# A three-helix minibinder against a TonB-dependent receptor plug

The starting design was a 71-residue minibinder that laid three helices and their connecting loops against a TonB-dependent receptor plug from Bacteroidaceae.

Target sequence: MLRNLKLGGVILSLWCGGVQSSFAANAAGYEVVQQNGTCTGIVKDSTGETIIGASVLVKGTSNGTITGIDGDFSLRNVPQGSIIQISFVGYQTQEVKWTGTPLNIILKDDSKMLEEVVVVGSVRRKR

Starting binder sequence: ENNDDKFEFFLKNAEKMSIKELEKLLKRLLKLRKKYDKDPDVKESVREELEIKIAIIKAVLKEKKKKKKKQ

A model of the two together, with the target as the first chain:
Amino acid sequence: MLRNLKLGGVILSLWCGGVQSSFAANAAGYEVVQQNGTCTGIVKDSTGETIIGASVLVKGTSNGTITGIDGDFSLRNVPQGSIIQISFVGYQTQEVKWTGTPLNIILKDDSKMLEEVVVVGSVRRKR
Amino acid sequence: ENNDDKFEFFLKNAEKMSIKELEKLLKRLLKLRKKYDKDPDVKESVREELEIKIAIIKAVLKEKKKKKKKQ
Repeated sequence: MLRNLKLGGVILSLWCGGVQSSFAANAAGYEVVQQNGTCTGIVKDSTGETIIGASVLVKGTSNGTITGIDGDFSLRNVPQGSIIQISFVGYQTQEVKWTGTPLNIILKDDSKMLEEVVVVGSVRRKR
Repeated sequence: ENNDDKFEFFLKNAEKMSIKELEKLLKRLLKLRKKYDKDPDVKESVREELEIKIAIIKAVLKEKKKKKKKQ
């Protein structure tokens, strides 16, 4: 039985001896096809100004866009529960989970070096 | 390598923008560069990323304006 390595790959479409699985896939009038939606939102800086050209990407995929002239974006075919990465040059990247409602993103400035010199190689007490 | 992916994504999406949108984006990036030129505390990695994105938008605009001229 498990000798046929195709069980995992074919069960979804060819598990069809039973009328049920084929019916679910082939049932006329069955409207639930995919759980994707259109992810929309707006991206602003901390002063409330909208950000044109901010990158909006579905994490782990190549599905993404750039915000438009009003800081708005629209991504089609986004699964609910996806992590959305929002970034702009000089700003801290935000990652948010999209749950089906429009996103309101505020990016914080991340352009500056630390105010003080970073101390590396902190003294170990062992010596 | 991660930088190449980031800039390729930016380029692909910039090519979809209108000339009007691209000009507004370029103006935003140039304003940011002018601000950063006055501020010695800005990270060098941010300056470098900004310069590359400015170059990308200028190149996309040049190509779109050339293509529009041929039409």

The binder's first helix rested on the target strands carrying Ser55 and Gly64 to Ile66. Its second helix covered target Ile52 and reached the acidic target residues Asp45 and Glu49. The loop that followed ran alongside target Asp110 to Met113, and the third helix lay against target Val89 and Gly90.

All structures and changes in binding described here were computed, not measured. Each candidate was made from, and compared with, the parent sequence, meaning the best design up to that point. Mutations always refer to the binder.

## 1. N13W+E49M+K53V

Binder Asn13 packed against target Thr65 and Ile66. In the third helix, binder Glu49 rested on target Val89, which Lys53 only grazed. The candidate ranked far lower than the parent sequence. Trp13 and Met49 kept the old partners, but Val53 made no steady contact, and binder Lys43 lost its bonds to target Asp110. The larger side chains may have shifted the binder, though no single mutation could be blamed.

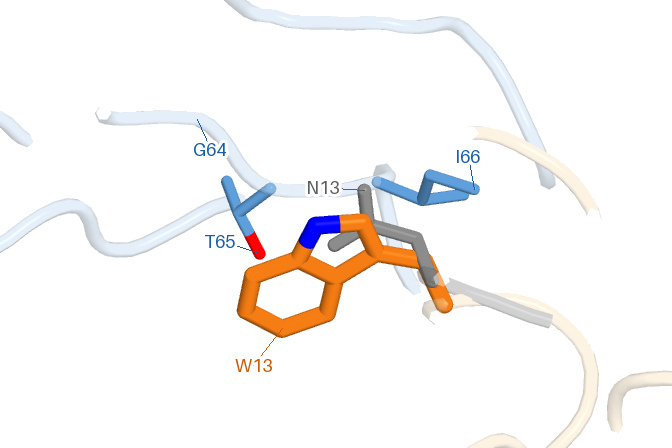
N13W beside target Gly64, Thr65 and Ile66, with the old side chain in gray, the new one in orange and target residues in blue. Throughout, dashed lines are the polar contacts of just the one model drawn; the discussion ignores those that don't recur across predictions.

## 2. N13D+E49L+L50I

These mutations replaced Asn13, on target Thr65 and Ile66, and both binder residues that packed on target Val89. Predicted binding was far worse. Asp13 hydrogen-bonded to the backbone of target Ile66 but left Thr65, while Leu49 and Ile50 stayed on Val89. Binder Phe9 and Lys43 both lost contacts, suggesting a disturbance that one new hydrogen bond could not offset.

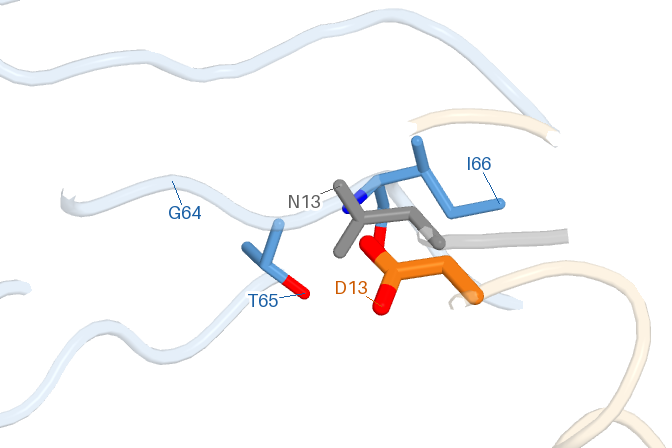
N13D with target Gly64, Thr65 and Ile66.

## 3. K43R+E49D+L50F

Binder Lys43 formed a salt bridge with target Asp110, hydrogen-bonded to the backbone at Asp110 and Ser111, and packed along Ser111 to Met113. Binder Glu49 and Leu50 touched target Val89. This combination ranked far lower. Asp49 and Phe50 still reached Val89, but Arg43 retained only packing on target Met113. Keeping the positive charge had not preserved the network, perhaps because arginine's broad tip fitted differently or the other mutations moved the loop.

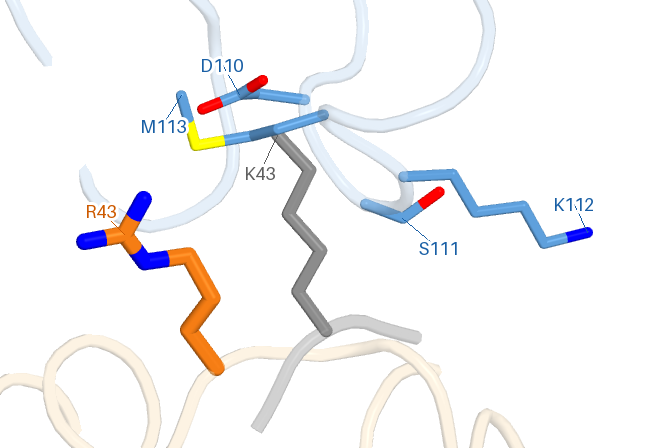
K43R alongside target Asp110 to Met113.

## 4. F10A

Phe10, in the binder's first helix, barely reached target Gly53. The alanine variant was predicted to bind worse. Ala10 had no steady target contact, but so small a change hardly explained the result. The ring may have supported the binder's own packing.

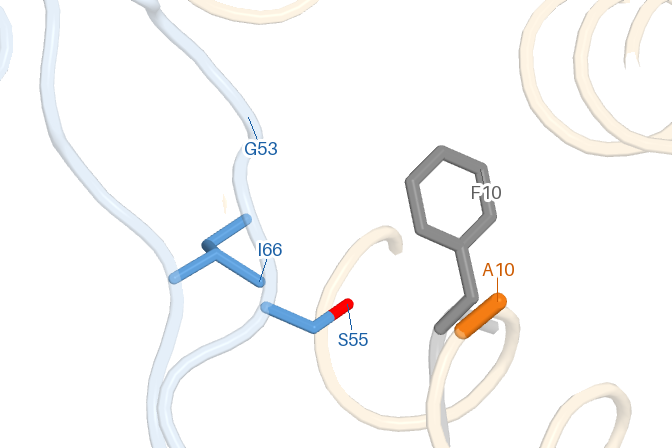
F10A near target Gly53, Ser55 and Ile66.

## 5. L32M+D39N+D41K

Leu32, in the second helix, brushed target Phe88 and Val89. In the binder's loop, Asp39 formed a salt bridge with target Lys112, and Asp41 shared a backbone hydrogen bond with target Met113. The candidate ranked lower. Met32 packed on target Phe88, Val89 and Tyr91, but the loop changed register: Lys41 paired with target Glu115, and the salt bridges at binder positions 39 and 43 disappeared. That slippage probably outweighed the added packing.

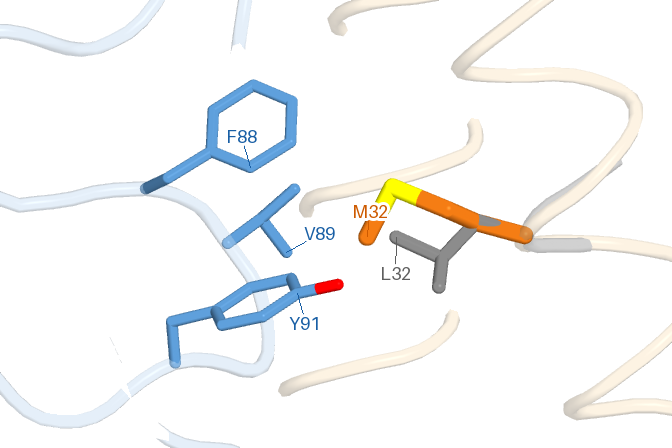
L32M with target Phe88, Val89 and Tyr91, the old binder laid onto the new pose.

## 6. L25F+E49D+L50F

Binder Leu25 sat on target Ile52 and Gly53, while binder Glu49 and Leu50 sat on target Val89. The replacements were predicted to bind far worse. All three kept their partners, yet binder Lys43 lost part of its hold on target Asp110 and Ser111. E49D+L50F had now appeared twice with a large drop, making that pair suspect without clearing Phe25.

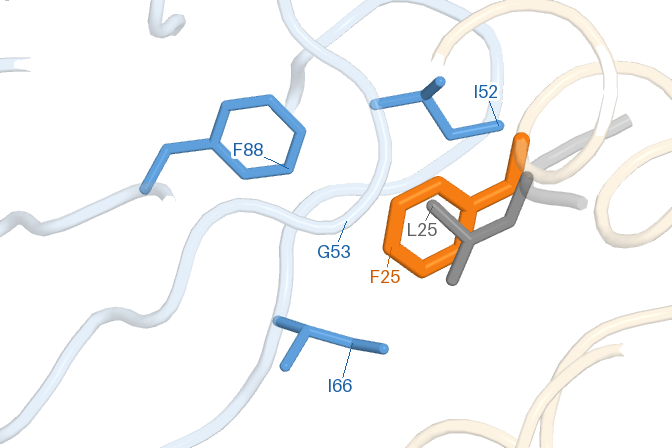
L25F among target Ile52, Gly53, Ile66 and Phe88.

## 7. N13Q

This mutation lengthened the binder amide that lay on target Thr65 and Ile66. The ranking was essentially unchanged, and the parent sequence was kept. Gln13 touched the same residues, although binder Phe9 came off target Ser55. The site apparently accepted either neutral amide.

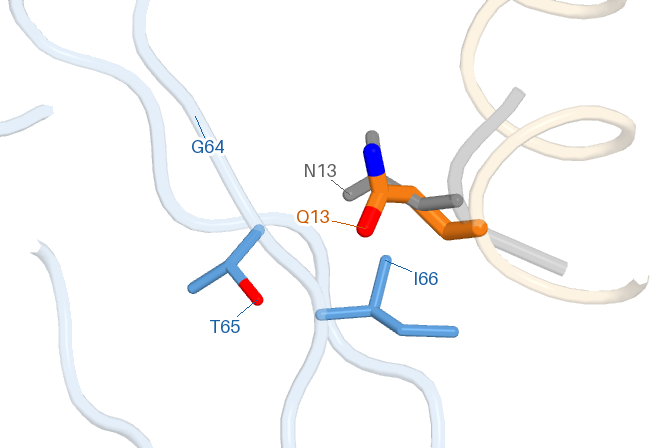
N13Q next to target Gly64, Thr65 and Ile66.

## 8. F9Y+E21L+D41M

Binder Phe9 lay across target Ser55, Gly64 and Thr65. Glu21, in the second helix, skimmed target Ile52, Gly68 and Ile69, and Asp41 paired with the target backbone at Met113. Together the mutations ranked lower. Tyr9 hydrogen-bonded to the backbone of target Val56 and Thr65 but packed only on Gly64. Leu21 settled on target Gly68 and Ile69, and Met41 kept the backbone bond. The new hydrogen bonds may not have repaid the lost ring packing.

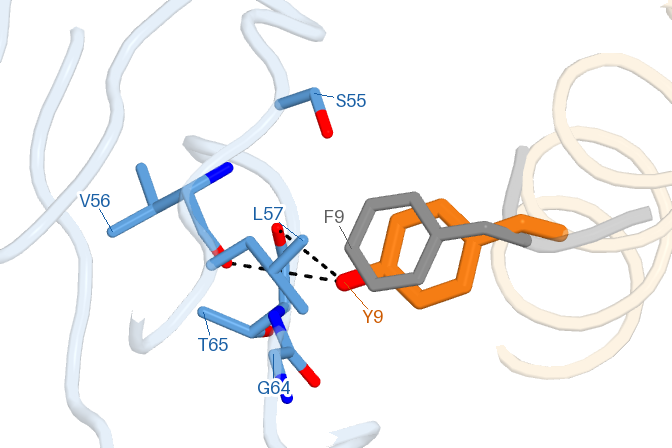
F9Y against target Ser55 to Leu57, Gly64 and Thr65.

## 9. K53F

Binder Lys53 made only glancing contact with target Val89. With phenylalanine there, predicted binding stayed about the same, and the mutation was not retained. Phe53 packed on Val89 while binder Glu49 lost that contact, so one interaction may simply have replaced another.

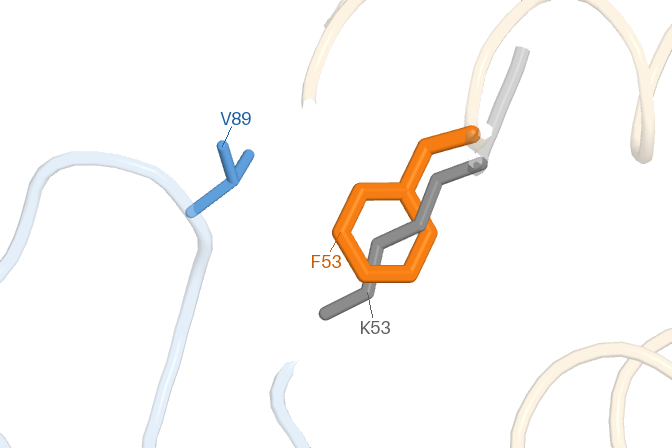
K53F beside target Val89.

## 10. F9H+K24F+D39N

In the parent sequence, Phe9 covered target Ser55, Gly64 and Thr65, Lys24 lay on target Ile52 and Ile69, and Asp39 paired with target Lys112. The candidate ranked far lower. His9 gained a hydrogen bond to the target's Thr65 backbone but left Ser55, and Phe24 left target Ile52. Uncharged Asn39 scarcely touched target Lys112, and binder Lys43 also lost contacts. Losses in several regions probably added up.

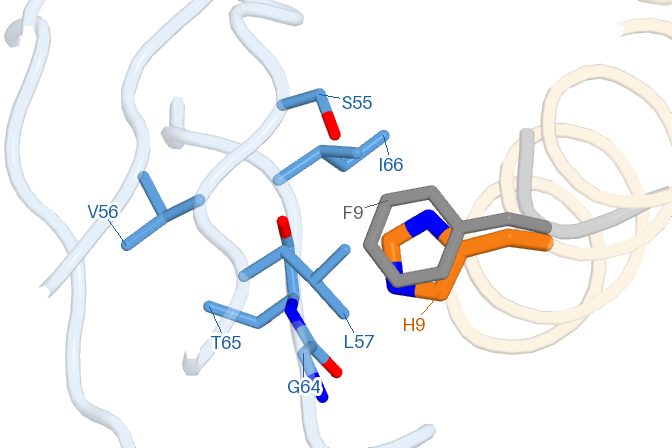
F9H near target Ser55 to Leu57 and Gly64 to Ile66.

## 11. F10N

Binder Phe10, which only brushed target Gly53, became a small polar residue. A lower ranking followed. Asn10 made no steady target contact, although binder Leu25 gained one with target Phe88. Alanine and asparagine had both fared worse, suggesting that hydrophobic bulk mattered here more than the sparse contacts implied.

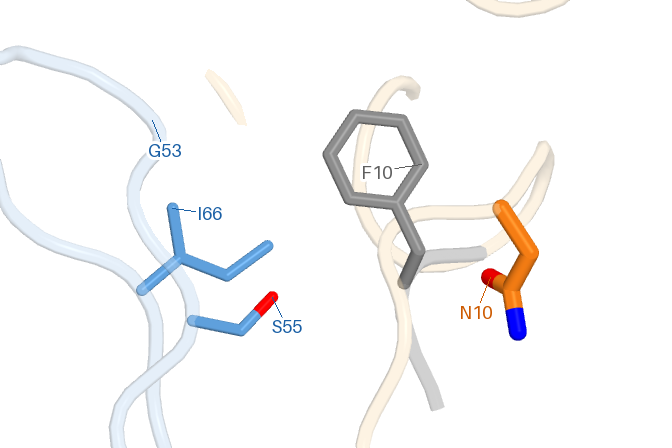
F10N with target Gly53, Ser55 and Ile66.

## 12. E21S+K53M+K67A

Binder Glu21 lightly touched target Ile52, Gly68 and Ile69, Lys53 grazed target Val89, and Lys67, in the third helix, had no steady partner. This candidate was predicted to bind better and became the parent sequence. Met53 packed on target Phe88 and Val89, while Ser21 stayed marginal and Ala67 remained off the interface. A flexible, uncharged side chain plausibly suited that hydrophobic patch, but its contribution was not isolated.

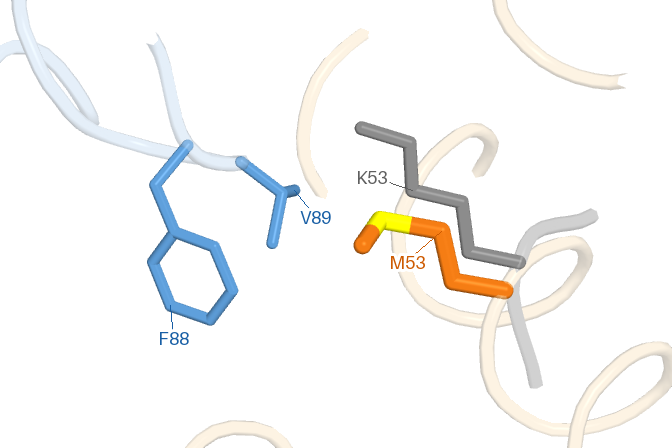
K53M with target Phe88 and Val89.

## 13. K31R+D41G+K70L

Lys31, in the binder's second helix, formed a salt bridge with target Glu49. Asp41 bonded to target Met113 through its backbone, and Lys70 had no steady contact. The candidate ranked higher, and all three mutations were carried forward. Arg31 and Gly41 preserved the old bonds, Leu70 stayed clear of the target, and binder Asp39 added packing on target Lys112. Glycine may have let the loop settle more closely, although either other mutation could have contributed.

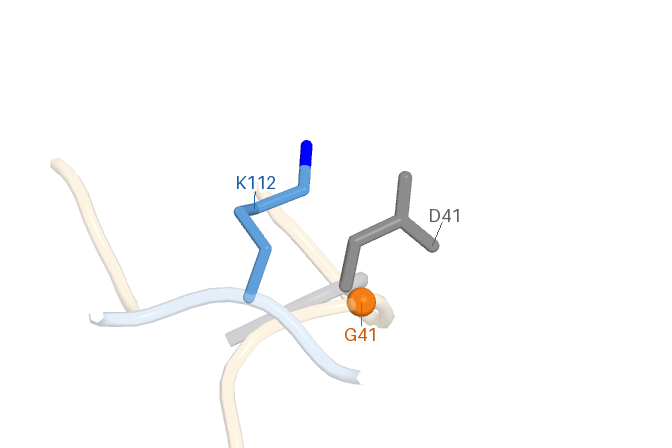
D41G near target Lys112.

## 14. F9Y+A14G+R28Q

Binder Phe9 rested on target Ser55, Gly64 and Thr65, and Ala14 brushed target Ile66. Arg28 formed salt bridges with target Asp45 and Glu49, bonded to the Thr50 backbone and packed on Ile52. Predicted binding was worse. Tyr9 kept its packing this time and added hydrogen bonds to the target backbone, while Gly14 remained marginal. Gln28 packed on and hydrogen-bonded to target Ile52 but lost both salt bridges. The missing charge was a likely cost, and glycine may also have weakened the first helix.

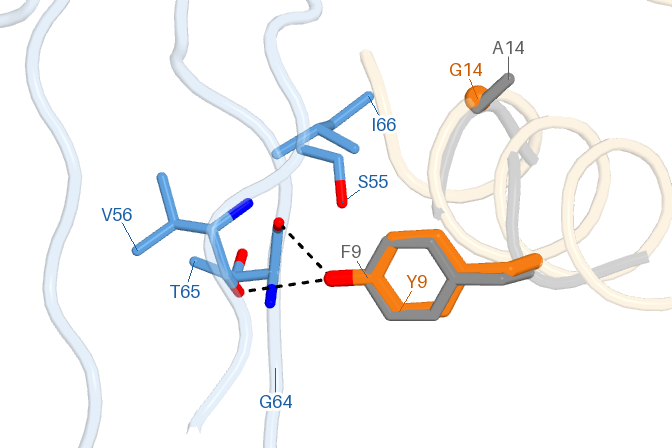
F9Y and A14G with target Ser55, Val56 and Gly64 to Ile66.

## 15. Y36F+P40S+K43Q

Binder Tyr36 packed on target Ser111, Pro40 skimmed target Met113, and Lys43 engaged target Asp110 to Met113. These mutations ranked below the parent sequence. Phe36 kept its contact, whereas Ser40 had none. Gln43 held the target's Ser111 backbone and packed on Lys112 but lost Asp110, and binder Gly41 lost its bond to target Met113. Removing a charge and a rigid proline probably loosened the loop.

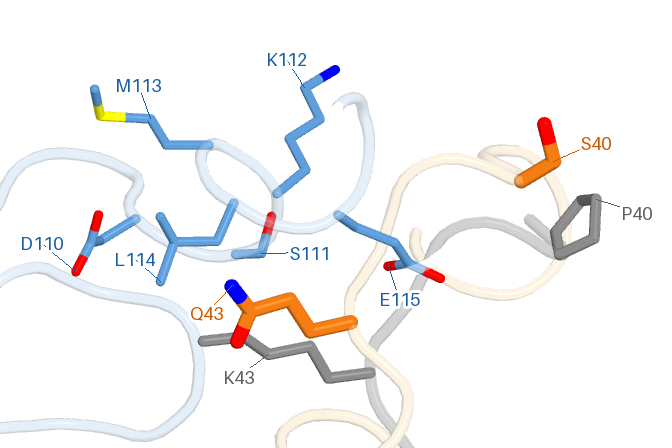
K43Q and P40S along target Asp110 to Glu115.

## 16. L25V

This mutation shortened the binder leucine lying on target Ile52 and Gly53. It was predicted to bind far worse. Val25 still touched both residues, but binder Met17 lost its packing on target Ile52. Valine is branched close to the backbone and less favorable in helices, so it may have distorted the cluster around Ile52. Leucine's particular shape seemed to matter.

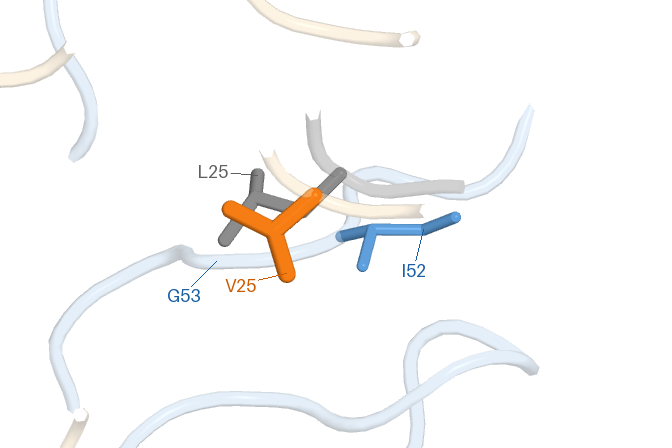
L25V against target Ile52 and Gly53.

## 17. A14W+L29A+K43A

Binder Ala14 barely met target Ile66, Leu29 packed on target Phe88, and Lys43 lay along target Asp110 to Met113. The ranking fell far below that of the parent sequence. Trp14 hydrogen-bonded to the backbone of target Gly53, but Ala29 lost Phe88, and Ala43 kept only its backbone bond to target Ser111. Stripping two side chains from the interface probably cost more than tryptophan supplied.

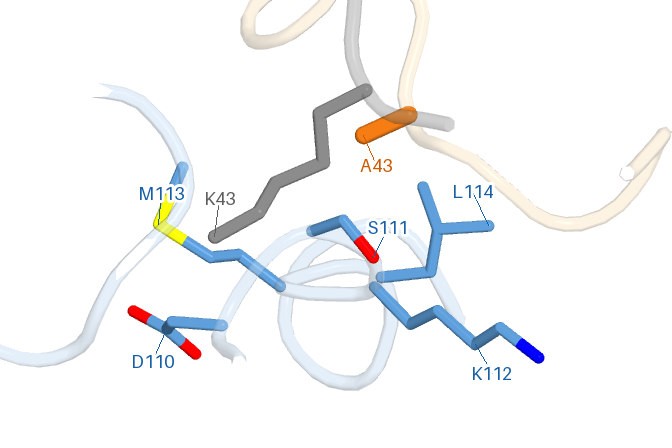
K43A beside target Asp110 to Leu114.

## 18. E1S

Glu1, at the binder's amino terminus, had no steady contact with the target. The serine variant ranked higher and became the parent sequence. Ser1 made no steady contact either, and binder Met53 lost its packing on target Phe88. The contacts did not explain the gain.

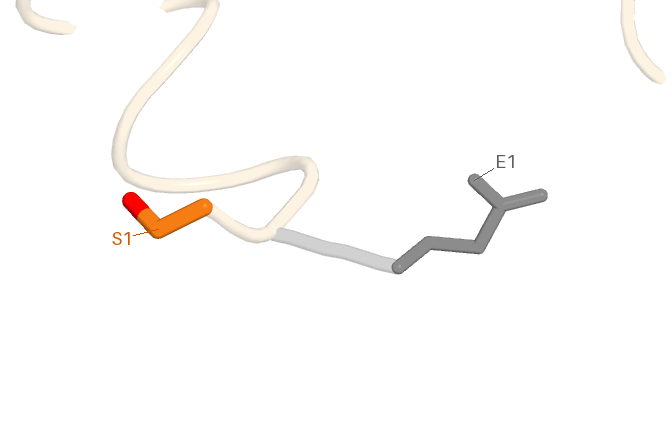
E1S, with the old binder laid onto the new pose and no target residue close enough to be drawn.

## 19. V46A

Val46, in the binder's third helix, packed on target Gly90 and Ser111. Trimming it to alanine worsened predicted binding. Ala46 only brushed target Val89 and Gly90, and binder Lys24 left target Ile52, although Met53 regained target Phe88. Valine probably filled a space between two target loops that a methyl group could not.

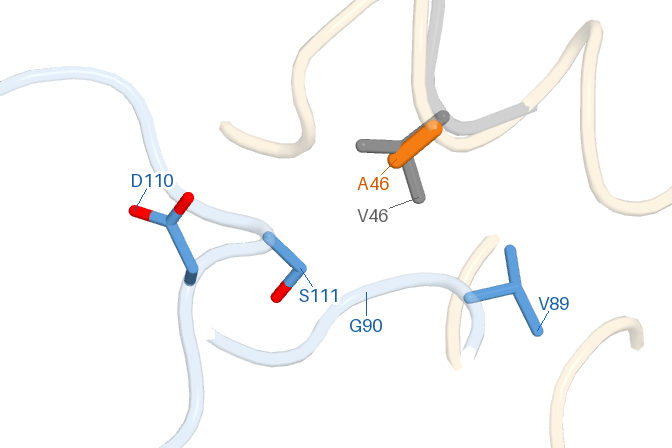
V46A near target Val89, Gly90, Asp110 and Ser111.

## The final design and what the target favors

The best design was candidate 18, carrying E1S+E21S+K31R+D41G+K53M+K67A+K70L. It ranked far higher than the starting design, and its interface was predicted with confidence.

Final binder sequence: SNNDDKFEFFLKNAEKMSIKSLEKLLKRLLRLRKKYDKDPGVKESVREELEIMIAIIKAVLKEKKKAKKLQ

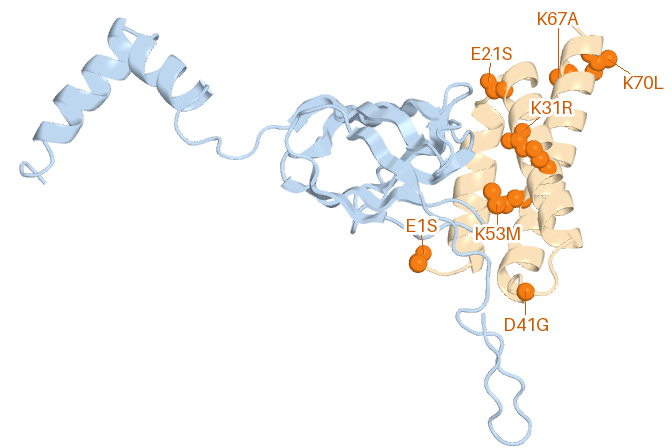
The final complex, with the target in pale blue, the binder in pale orange and side chains that differ from the start as orange spheres.

The predictions favored keeping the binder's original hydrophobic side chains. Single mutations gave the clearest evidence: leucine at 25 on target Ile52 and Gly53, valine at 46 between target Gly90 and Ser111, and phenylalanine at 10, which finally packed on target Ile66. Binder Phe9 and either neutral amide at 13 suited the target strands. Binder Leu29 covered target Phe88, while binder Glu49, Leu50 and Met53 surrounded target Val89.

Complementary charges flanked this packing, although their value was inferred from the modelled contacts and from combined mutations. Binder Arg28 and Arg31 faced the acidic patch of target Asp45 and Glu49, binder Lys35 and Lys43 met target Asp109 and Asp110, and binder Asp39 met target Lys112. Position 41 bonded through its backbone, so glycine sufficed.

The predictions argued against shrinking binder residues 10, 25 or 46. Less directly, they disfavored neutralizing 28, 39 or 43, substituting arginine at 43, or changing 49 and 50 together. New hydrogen bonds repeatedly failed to lift a candidate that had given up existing packing or salt bridges.